# Binding a surface of hydrophobic side chains and arginines on CheW

This site on the chemotaxis protein CheW from Myxococcia poses a mixed chemical problem. Hydrophobic side chains lie among arginines and glutamates, largely on β-strands, with backbone groups open to hydrogen bonding. A binder has to cover the nonpolar surface without stripping water from polar groups and leaving them unpaired.

The target sequence is: MSEATPLQRAAWESLARDAALGRARDGEEAAAICELLAFDVGETVYAVPIERVREILRIRPITPMPHVPDVIRGVISIRGEVVEVVDLRRRMRLEPIEADRRTRIIVVHGEDGRVTGCMVDQVREVMRVPEDSIQPAAEADLDSVSGLCRRGDAFVSMLDLDKVLNIGRDG

The starting design, a 69-residue minibinder, is: PSVRERLEERLFRFLRKQGFSEHAANITIDLVADELGDDESKEALMRVIDEASPEVTLAAIRYVIPHGN

Backbone model:
């Protein structure tokens, strides 16, 4: 198991302490706060705007559907509503893993009002960050990531839900 | 009210005071309350909310989510 070097940890701790103390804010316009849900898929921590999240479910049996891309695991029923479940590991072309007790389905709103479940490895937290701390992602990297944000000594990738959930639905 | 309901009310008031929106607070509460499996754990977190600094309380909340279930 590799860990951050002592020097990297010390630098991170200094930056976090300065931010916690709220230094040098005179004369600055207050930045808007973004509330994000952070979660893991593989070795990457992703985040989505909390307003896109309807609810978070523990893993439950998923009913397979015929004739859909393999990134769609099937459907679940939520209070009588049929919801498609997208496997984000498969969407990101990662090795599949068996679901375990940390696996979650993040139920999100699409731009057309459709509700979709996103299966993720685990949920980390709800975090609050200044909007201006989110850096736009390089356009050549991935269709699935819209920006990057620092959280401590780690980076969080802002997931572009609309692009990620636009799966094999031509026409 | 049940122990869970009392915890949820205390968490809501605390998180709102820390600037969480109502929706963000409700999502956080659901994550935390589901992960604390017994009433003793719920009561322990309520004591942290009542007695500890906001920084310690937020750290406890973050700890519960990845270590629960």
């Amino acid at each position: 198991m590799s860990e951050a070097t002592p020097l990297q940890r010390a630098a991170w701790e200094s930056l976090a302490r300065d931010a916690a103390l709220g230094r040098a804010r005179d004369g600055e316009e207050a930045a808007a706060i973004c509330e994000l849900l952070a979660f893991d898929v593989g070795e990457t921590v992703y985040a989505v705007p909390i307003e896109r999240v309807r609810e978070i479910l523990r893993i439950r049996p998923i009913t397979p559907m015929p004739h859909v891309p393999d990134v769609i695991r099937g459907v679940i029923s939520i209070r009588g509503e049929v919801v498609e479940v997208v496997d984000l590991r498969r969407r990101m072309r990662l090795e599949p893993i068996e679901a375990d007790r940390r696996t979650r389905i993040i139920v999100v709103h699409g731009e057309d009002g459709r509700v979709t479940g996103c299966m993720v490895d685990q949920v980390r937290e709800v975090m609050r960050v200044p909007e201006d701390s989110i850096q736009p992602a390089a356009e050549a990297d991935l269709d699935s990531v819209s920006g990057l944000c620092r959280r401590g000594d780690a980076f969080v990738s802002m997931l572009d839900l609309d692009k990620v959930l636009n799966i094999g639905r031509d026409g | 009210p049940s122990v869970r309901e009392r915890l949820e009310e205390r968490l809501f008031r605390f998180l709102r005071k820390q600037g969480f929106s109502e929706h963000a607070a409700n999502i956080t509460i659901d994550l935390v309350a589901d992960e604390l499996g017994d009433d003793e754990s719920k009561e322990a977190l309520m004591r942290v909310i009542d007695e500890a600094s906001p920084e310690v309380t937020l750290a406890a909340i973050r700890y519960v989510i990845p270590h629960g279930n």

All structures here are computed, and each change in binding is a model's estimate for that variant's interface, not a measurement.

In the starting complex, binder Q18, G19 and F20, where helix 1 runs into a loop, meet target R128, and binder S21 hydrogen-bonds to target E35. On helix 2, binder H23, A24 and I27 gather around target I50, and binder L31 rests against target I56 and V123. Further along, binder D34 and E35 reach target R58 and R104, respectively. From helix 4, binder R62 forms a salt bridge with target E125.

Each variant is made from, and compared with, the parent sequence, meaning the best design so far.

## Helix 4 and the acidic end of helix 2

The first change, V56E, replaces a valine on binder helix 4 that has no consistent contact with the target. It is predicted to boost binding, and E56 joins the parent sequence. The glutamate lies against target A16 and forms no salt bridge. Its greater reach may be what matters, or a polar side chain may simply suit this position better.

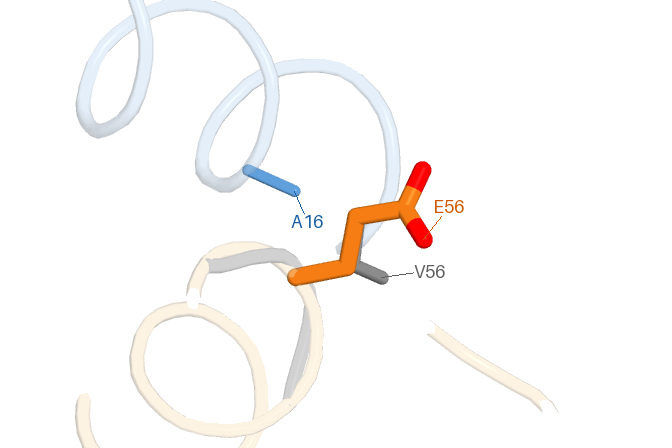
V56E beside target A16, with the old side chain in gray, the new one in orange and the target in blue. Each close-up shows one of several predicted models, with close polar atoms joined by dashes; the text counts only contacts that most of the models share.

E35D shortens the binder glutamate on helix 2 that pairs with target R104. Predicted binding stays about level, and the parent sequence keeps E35. The aspartate forms salt bridges with both target R58 and R104, so an extra ion pair brings no evident gain, perhaps because water competes well for these charges.

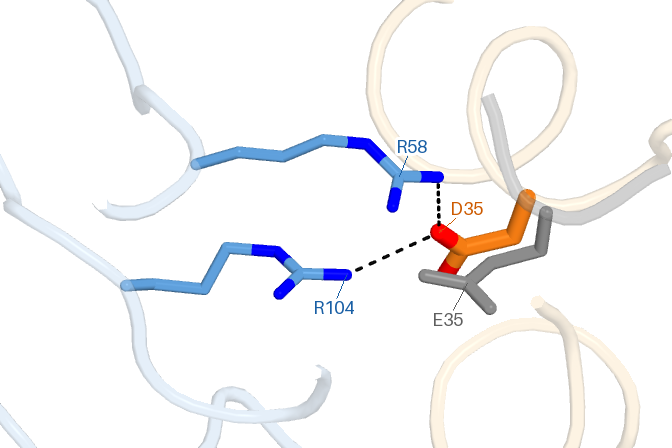
E35D with target R58 and R104.

Back on helix 4, E56W puts a large aromatic ring in place of the glutamate touching target A16. This variant is predicted to diminish binding, so E56 stays. The tryptophan contacts target W12 instead, and the binder shifts on the target. Making room for the ring may cost more than the aromatic contact returns.

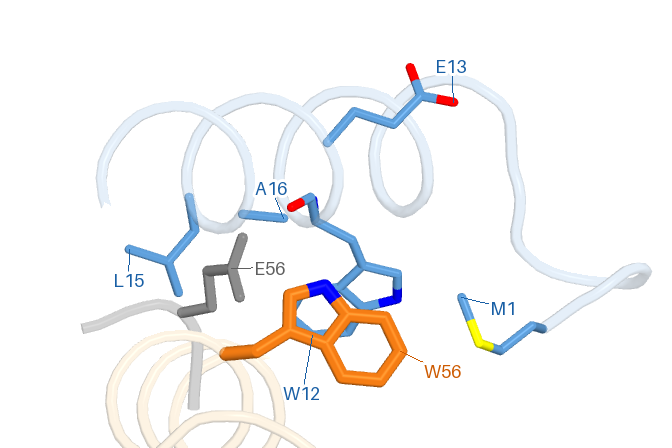
E56W with target M1, W12, E13, L15 and A16.

## Along the target strand from E125 to R128

Q18E adds a charge at the end of binder helix 1, where the glutamine makes a backbone hydrogen bond to target R128. The model predicts essentially unchanged binding, and the change is not kept. The backbone bond survives a shift in pose, but no salt bridge appears. Evidently an acid need not pair with an arginine just because its backbone does.

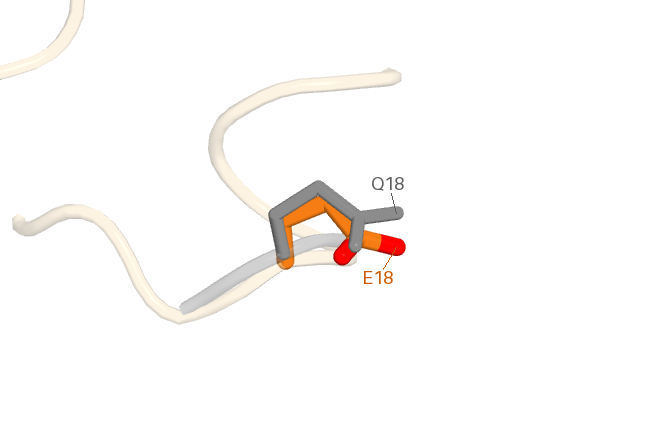
Q18E, with no target residue near enough to be drawn.

Next door, G19P replaces the binder's loop glycine, which also bonds to target R128 through its backbone. Predicted binding diminishes sharply, and glycine is retained. Proline keeps that bond and adds packing against R128, but the binder moves. Binder Q18 loses its bond to R128, while binder A24 and R62 lose their packing against target I50 and E125, respectively. The proline ring probably forces a loop geometry that disturbs the seating of several helices.

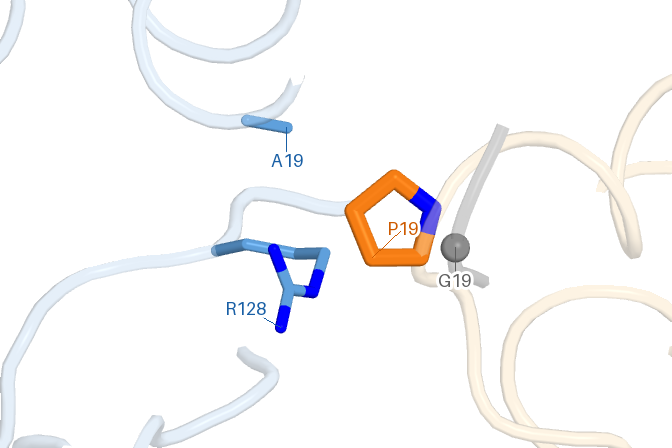
G19P with target A19 and R128.

R62Y exchanges the helix 4 arginine, which both lies against target E125 and forms a salt bridge with it, for tyrosine. The result is a large predicted loss of binding, so R62 remains. In a shifted pose, the tyrosine still touches E125 and hydrogen-bonds to the backbone of target V126. That bond apparently cannot make up for exchanging a flexible, positive side chain for a rigid, neutral ring beside an acid.

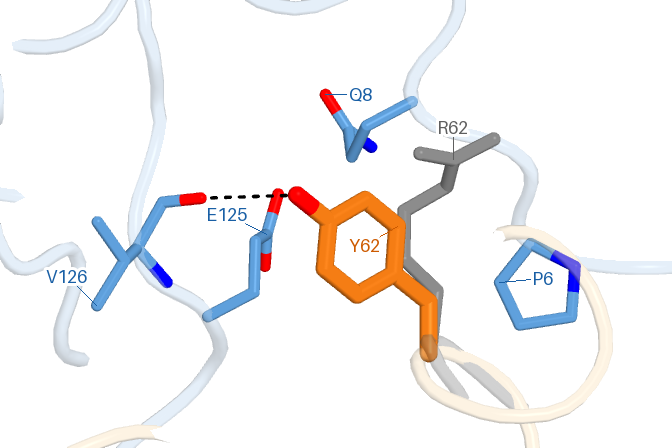
R62Y with target P6, Q8, E125 and V126.

## The binder's C-terminal end

N69Q lengthens the binder's last residue, which only grazes target R101 and R102. It makes little difference to predicted binding and is set aside. The pose shifts and the glutamine finds no lasting partner, suggesting that this terminal side chain contributes little.

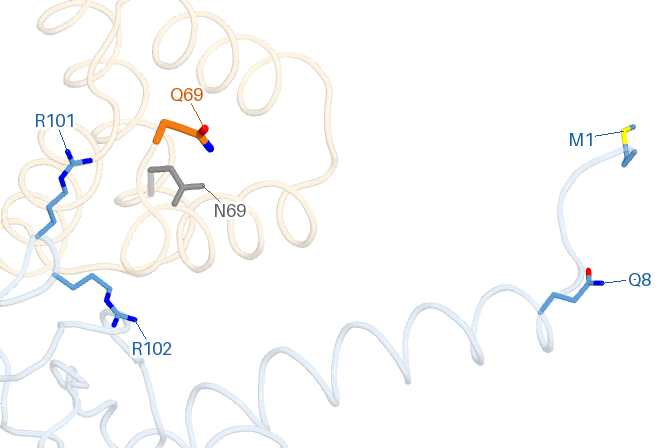
N69Q with target M1, Q8, R101 and R102.

P66V removes a proline on binder helix 4 that makes only glancing contact with target R102, Q122, V123 and R124. The change is predicted to boost binding, and the parent sequence now carries V56E+P66V. As the pose adjusts, V66 makes a backbone hydrogen bond to target R102 and settles against target R124. Proline lacks an amide hydrogen and restricts the backbone, so replacing it plausibly lets the end of the helix fit the target more closely.

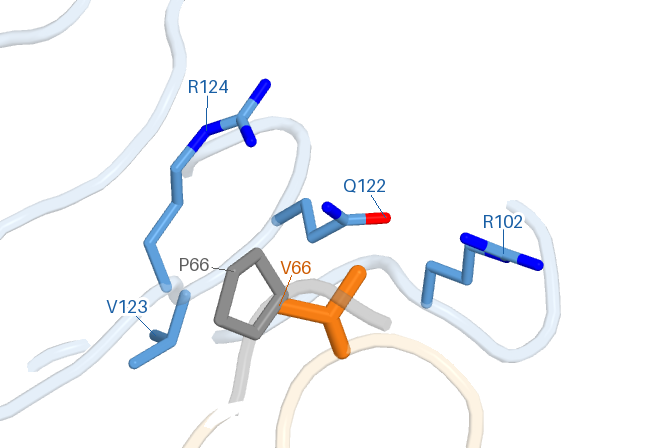
P66V with target R102, Q122, V123 and R124.

## Around the edges of the interface

K17A trims a lysine on binder helix 1 that has no stable target contact. Binding is expected to stay much the same, and K17 is kept. The pose shifts, but alanine makes no regular contact either, as fits a position outside the interface.

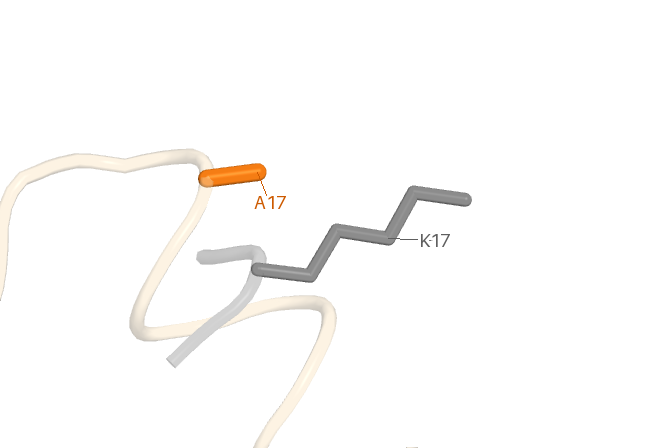
K17A, with no target residue close enough to show.

E35S removes the charge from binder E35, which in the current parent sequence pairs with both target R58 and R104. Predicted binding holds steady, and the change is not carried forward. Serine keeps neither salt bridge and gains no persistent contact. Taken with E35D, this suggests that these ion pairs add little net stability, however convincing they look in the structure.

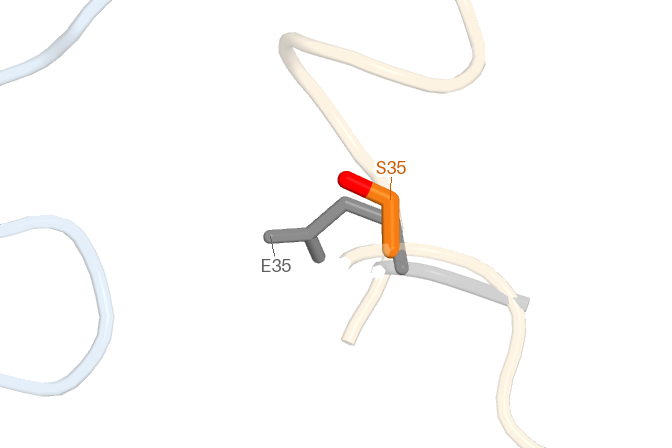
E35S, with no target residue within drawing range.

V66I adds one carbon to the binder valine that contacts target R102 and R124. The prediction is about even, leaving valine in place. Isoleucine still rests against R124, but the backbone bond to R102 is gone. That bond is therefore unlikely to explain the earlier gain alone; packing on R124, or simply the absence of proline, fits both variants better.

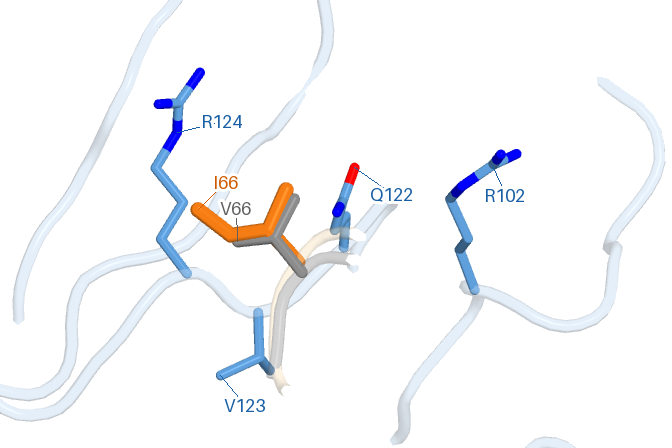
V66I with target R102, Q122, V123 and R124.

## The turn beside target R128

G19N gives a small polar side chain to the binder glycine whose backbone bonds to target R128. No appreciable change in binding is predicted, and G19 stays. Asparagine preserves that bond, although the pose shifts and binder Q18 loses its own bond to R128. Asparagine adopts glycine-like backbone angles more readily than most residues, which could explain why it is tolerated where proline is not.

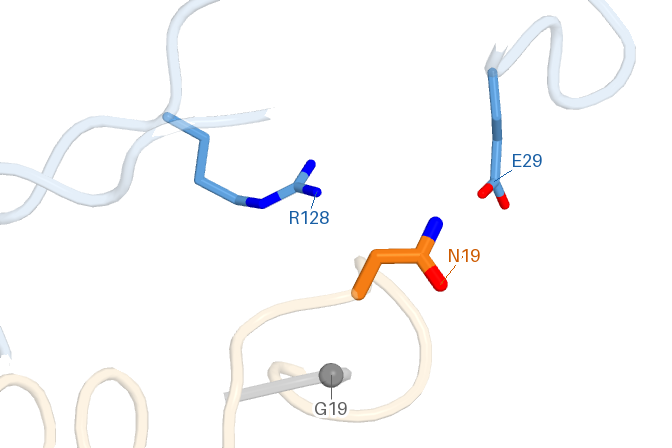
G19N with target E29 and R128.

Q18Y places an aromatic ring at the binder's other backbone link to target R128. This too leaves predicted binding about where it was, and it is not adopted. The tyrosine only brushes R128 and the hydrogen bond disappears, a second sign that the bond from position 18 is dispensable.

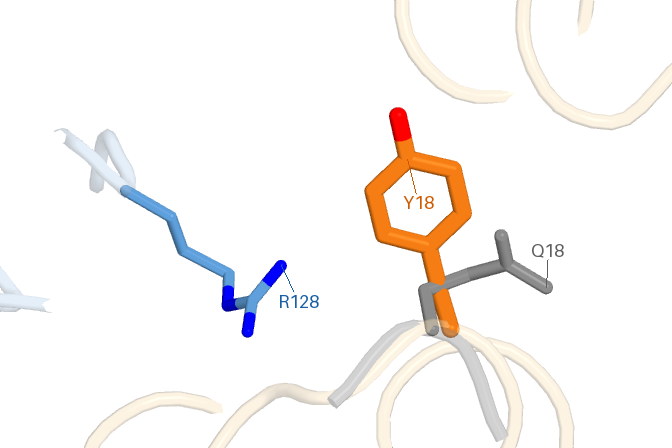
Q18Y with target R128.

With G19I, the glycine bonded to target R128 becomes a bulky, β-branched residue. The model predicts diminished binding, so the parent sequence is unchanged. Isoleucine holds the backbone bond and presses against R128, while the pose shifts and binder Q18 loses its bond. Since G19N loses the same bond without penalty, strain in the turn is the likelier cause. Both isoleucine and proline add packing here, yet both have narrow backbone preferences.

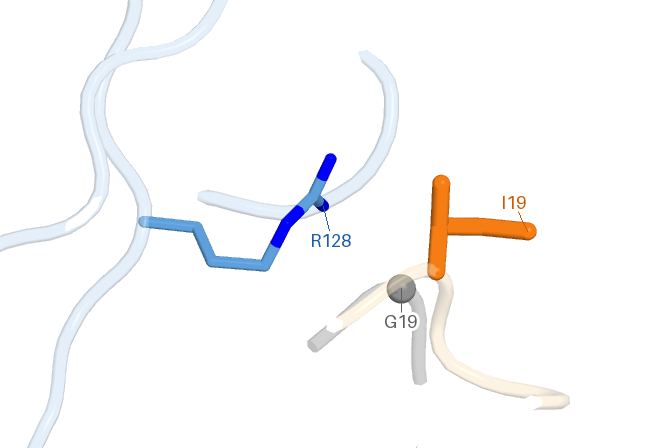
G19I with target R128.

Q18N shortens by one carbon the binder glutamine whose backbone bonds to target R128. The effect on predicted binding is negligible, and Q18 remains. The binder shifts, leaving asparagine in only faint contact with R128. Glutamate, tyrosine and asparagine all do about as well as glutamine, so this position seems to ask little of its side chain.

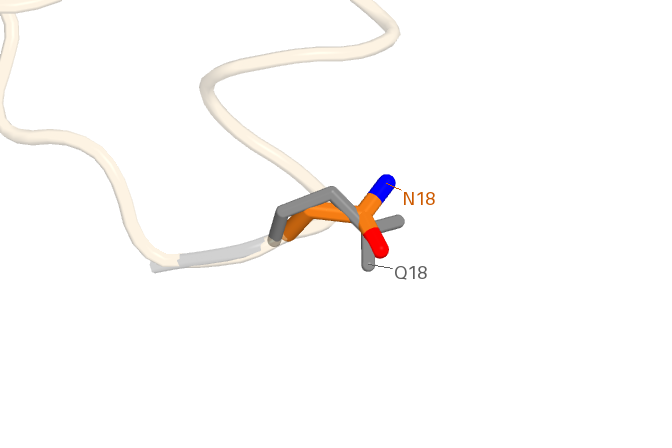
Q18N, with no target residue near enough to appear.

## The patch around target V123

L31D puts a carboxylate on binder helix 2 in place of the leucine nestled against target I56 and V123. It is predicted to diminish binding greatly, and leucine stays. The aspartate gives up both hydrophobic contacts and forms a salt bridge with target R104. In the altered pose, binder I27 picks up contact with target I56 and binder Q18 loses its bond to target R128. The new contacts probably cannot repay the loss of leucine's packing and the cost of bringing a charge near nonpolar surface.

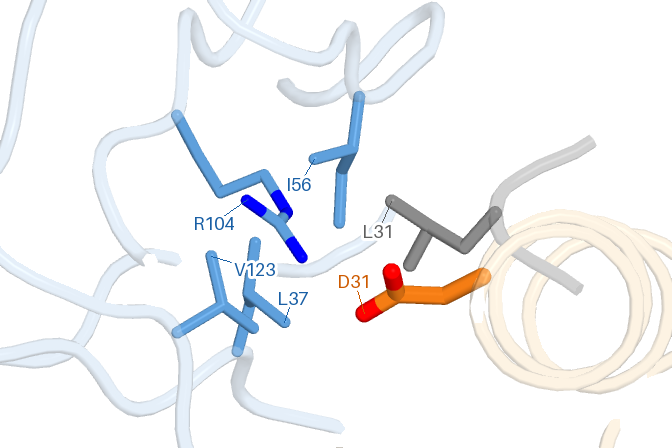
L31D with target L37, I56, R104 and V123.

I65G deletes the side chain of a binder helix 4 isoleucine that lies across target V123 and R124. Predicted binding diminishes, and the change is dropped. The pose shifts, and glycine scarcely reaches either residue. Lost packing is the simplest explanation, though glycine may also loosen the helix.

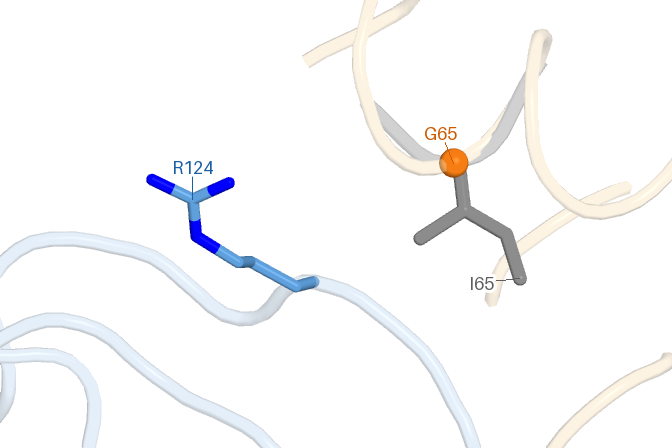
I65G with target R124.

I65L keeps the size and hydrophobicity of that isoleucine against target V123 and R124, but moves its branch point. This variant is also predicted to diminish binding, so I65 is retained. Leucine maintains the R124 contact in a shifted pose but no longer packs against V123. Because leucine is a good helix former, the two variants together point to the fit against V123 as the important feature.

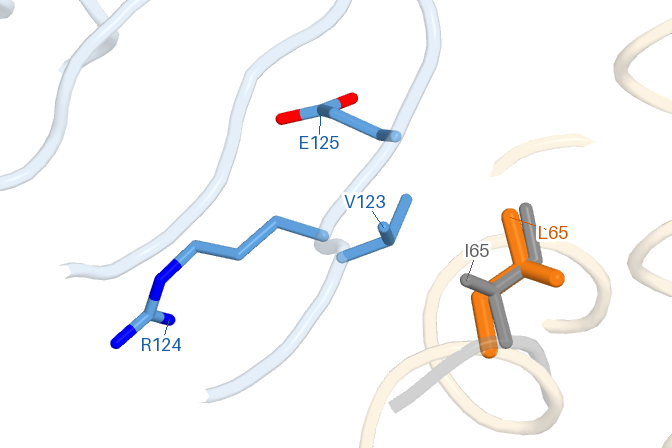
I65L with target V123, R124 and E125.

## What this surface of CheW asks of a binder

The best design overall is V56E+P66V, with the sequence: PSVRERLEERLFRFLRKQGFSEHAANITIDLVADELGDDESKEALMRVIDEASPEETLAAIRYVIVHGN

Its interface is modelled with confidence, and it is predicted to bind far better than the starting design.

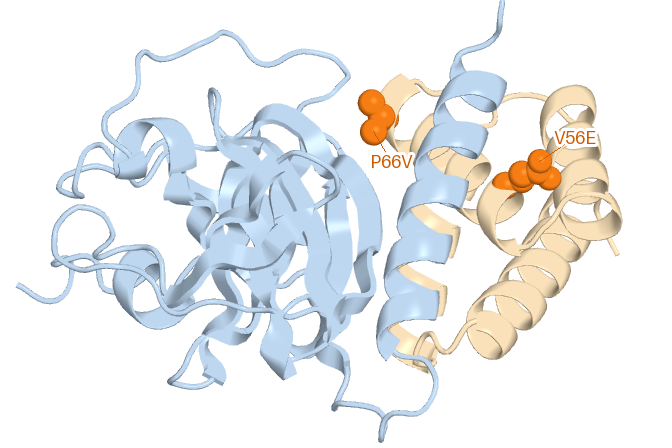
The final complex, with the target in pale blue, the binder in pale orange and the side chains from V56E+P66V as orange spheres.

The predictions favor well-fitted hydrophobic side chains around target V123: binder L31 against target I56 and V123, and binder I65 against target V123 and R124. They also favor arginine over tyrosine at binder position 62. In the final complex R62 packs against target E125 without a salt bridge, so its shape may count alongside its charge. Binder F20, S21, H23, A24, I27 and D34 keep their starting contacts, but no variant tests them.

On helix 4, the predicted gains come from glutamate at position 56, next to target A16, and valine at position 66, against target R124, where isoleucine does about as well. In the turn beside target R128, binder position 19 is best left as glycine or asparagine. Binder positions 17, 18, 35 and 69 are indifferent to the changes tried.

The predictions disfavor aspartate at binder position 31, proline or isoleucine at 19, tryptophan at 56, tyrosine at 62, glycine or leucine at 65, and proline at 66. Several of these make a new contact and still diminish predicted binding, so an added salt bridge, hydrogen bond or patch of packing has to be weighed against the fit and backbone geometry it displaces.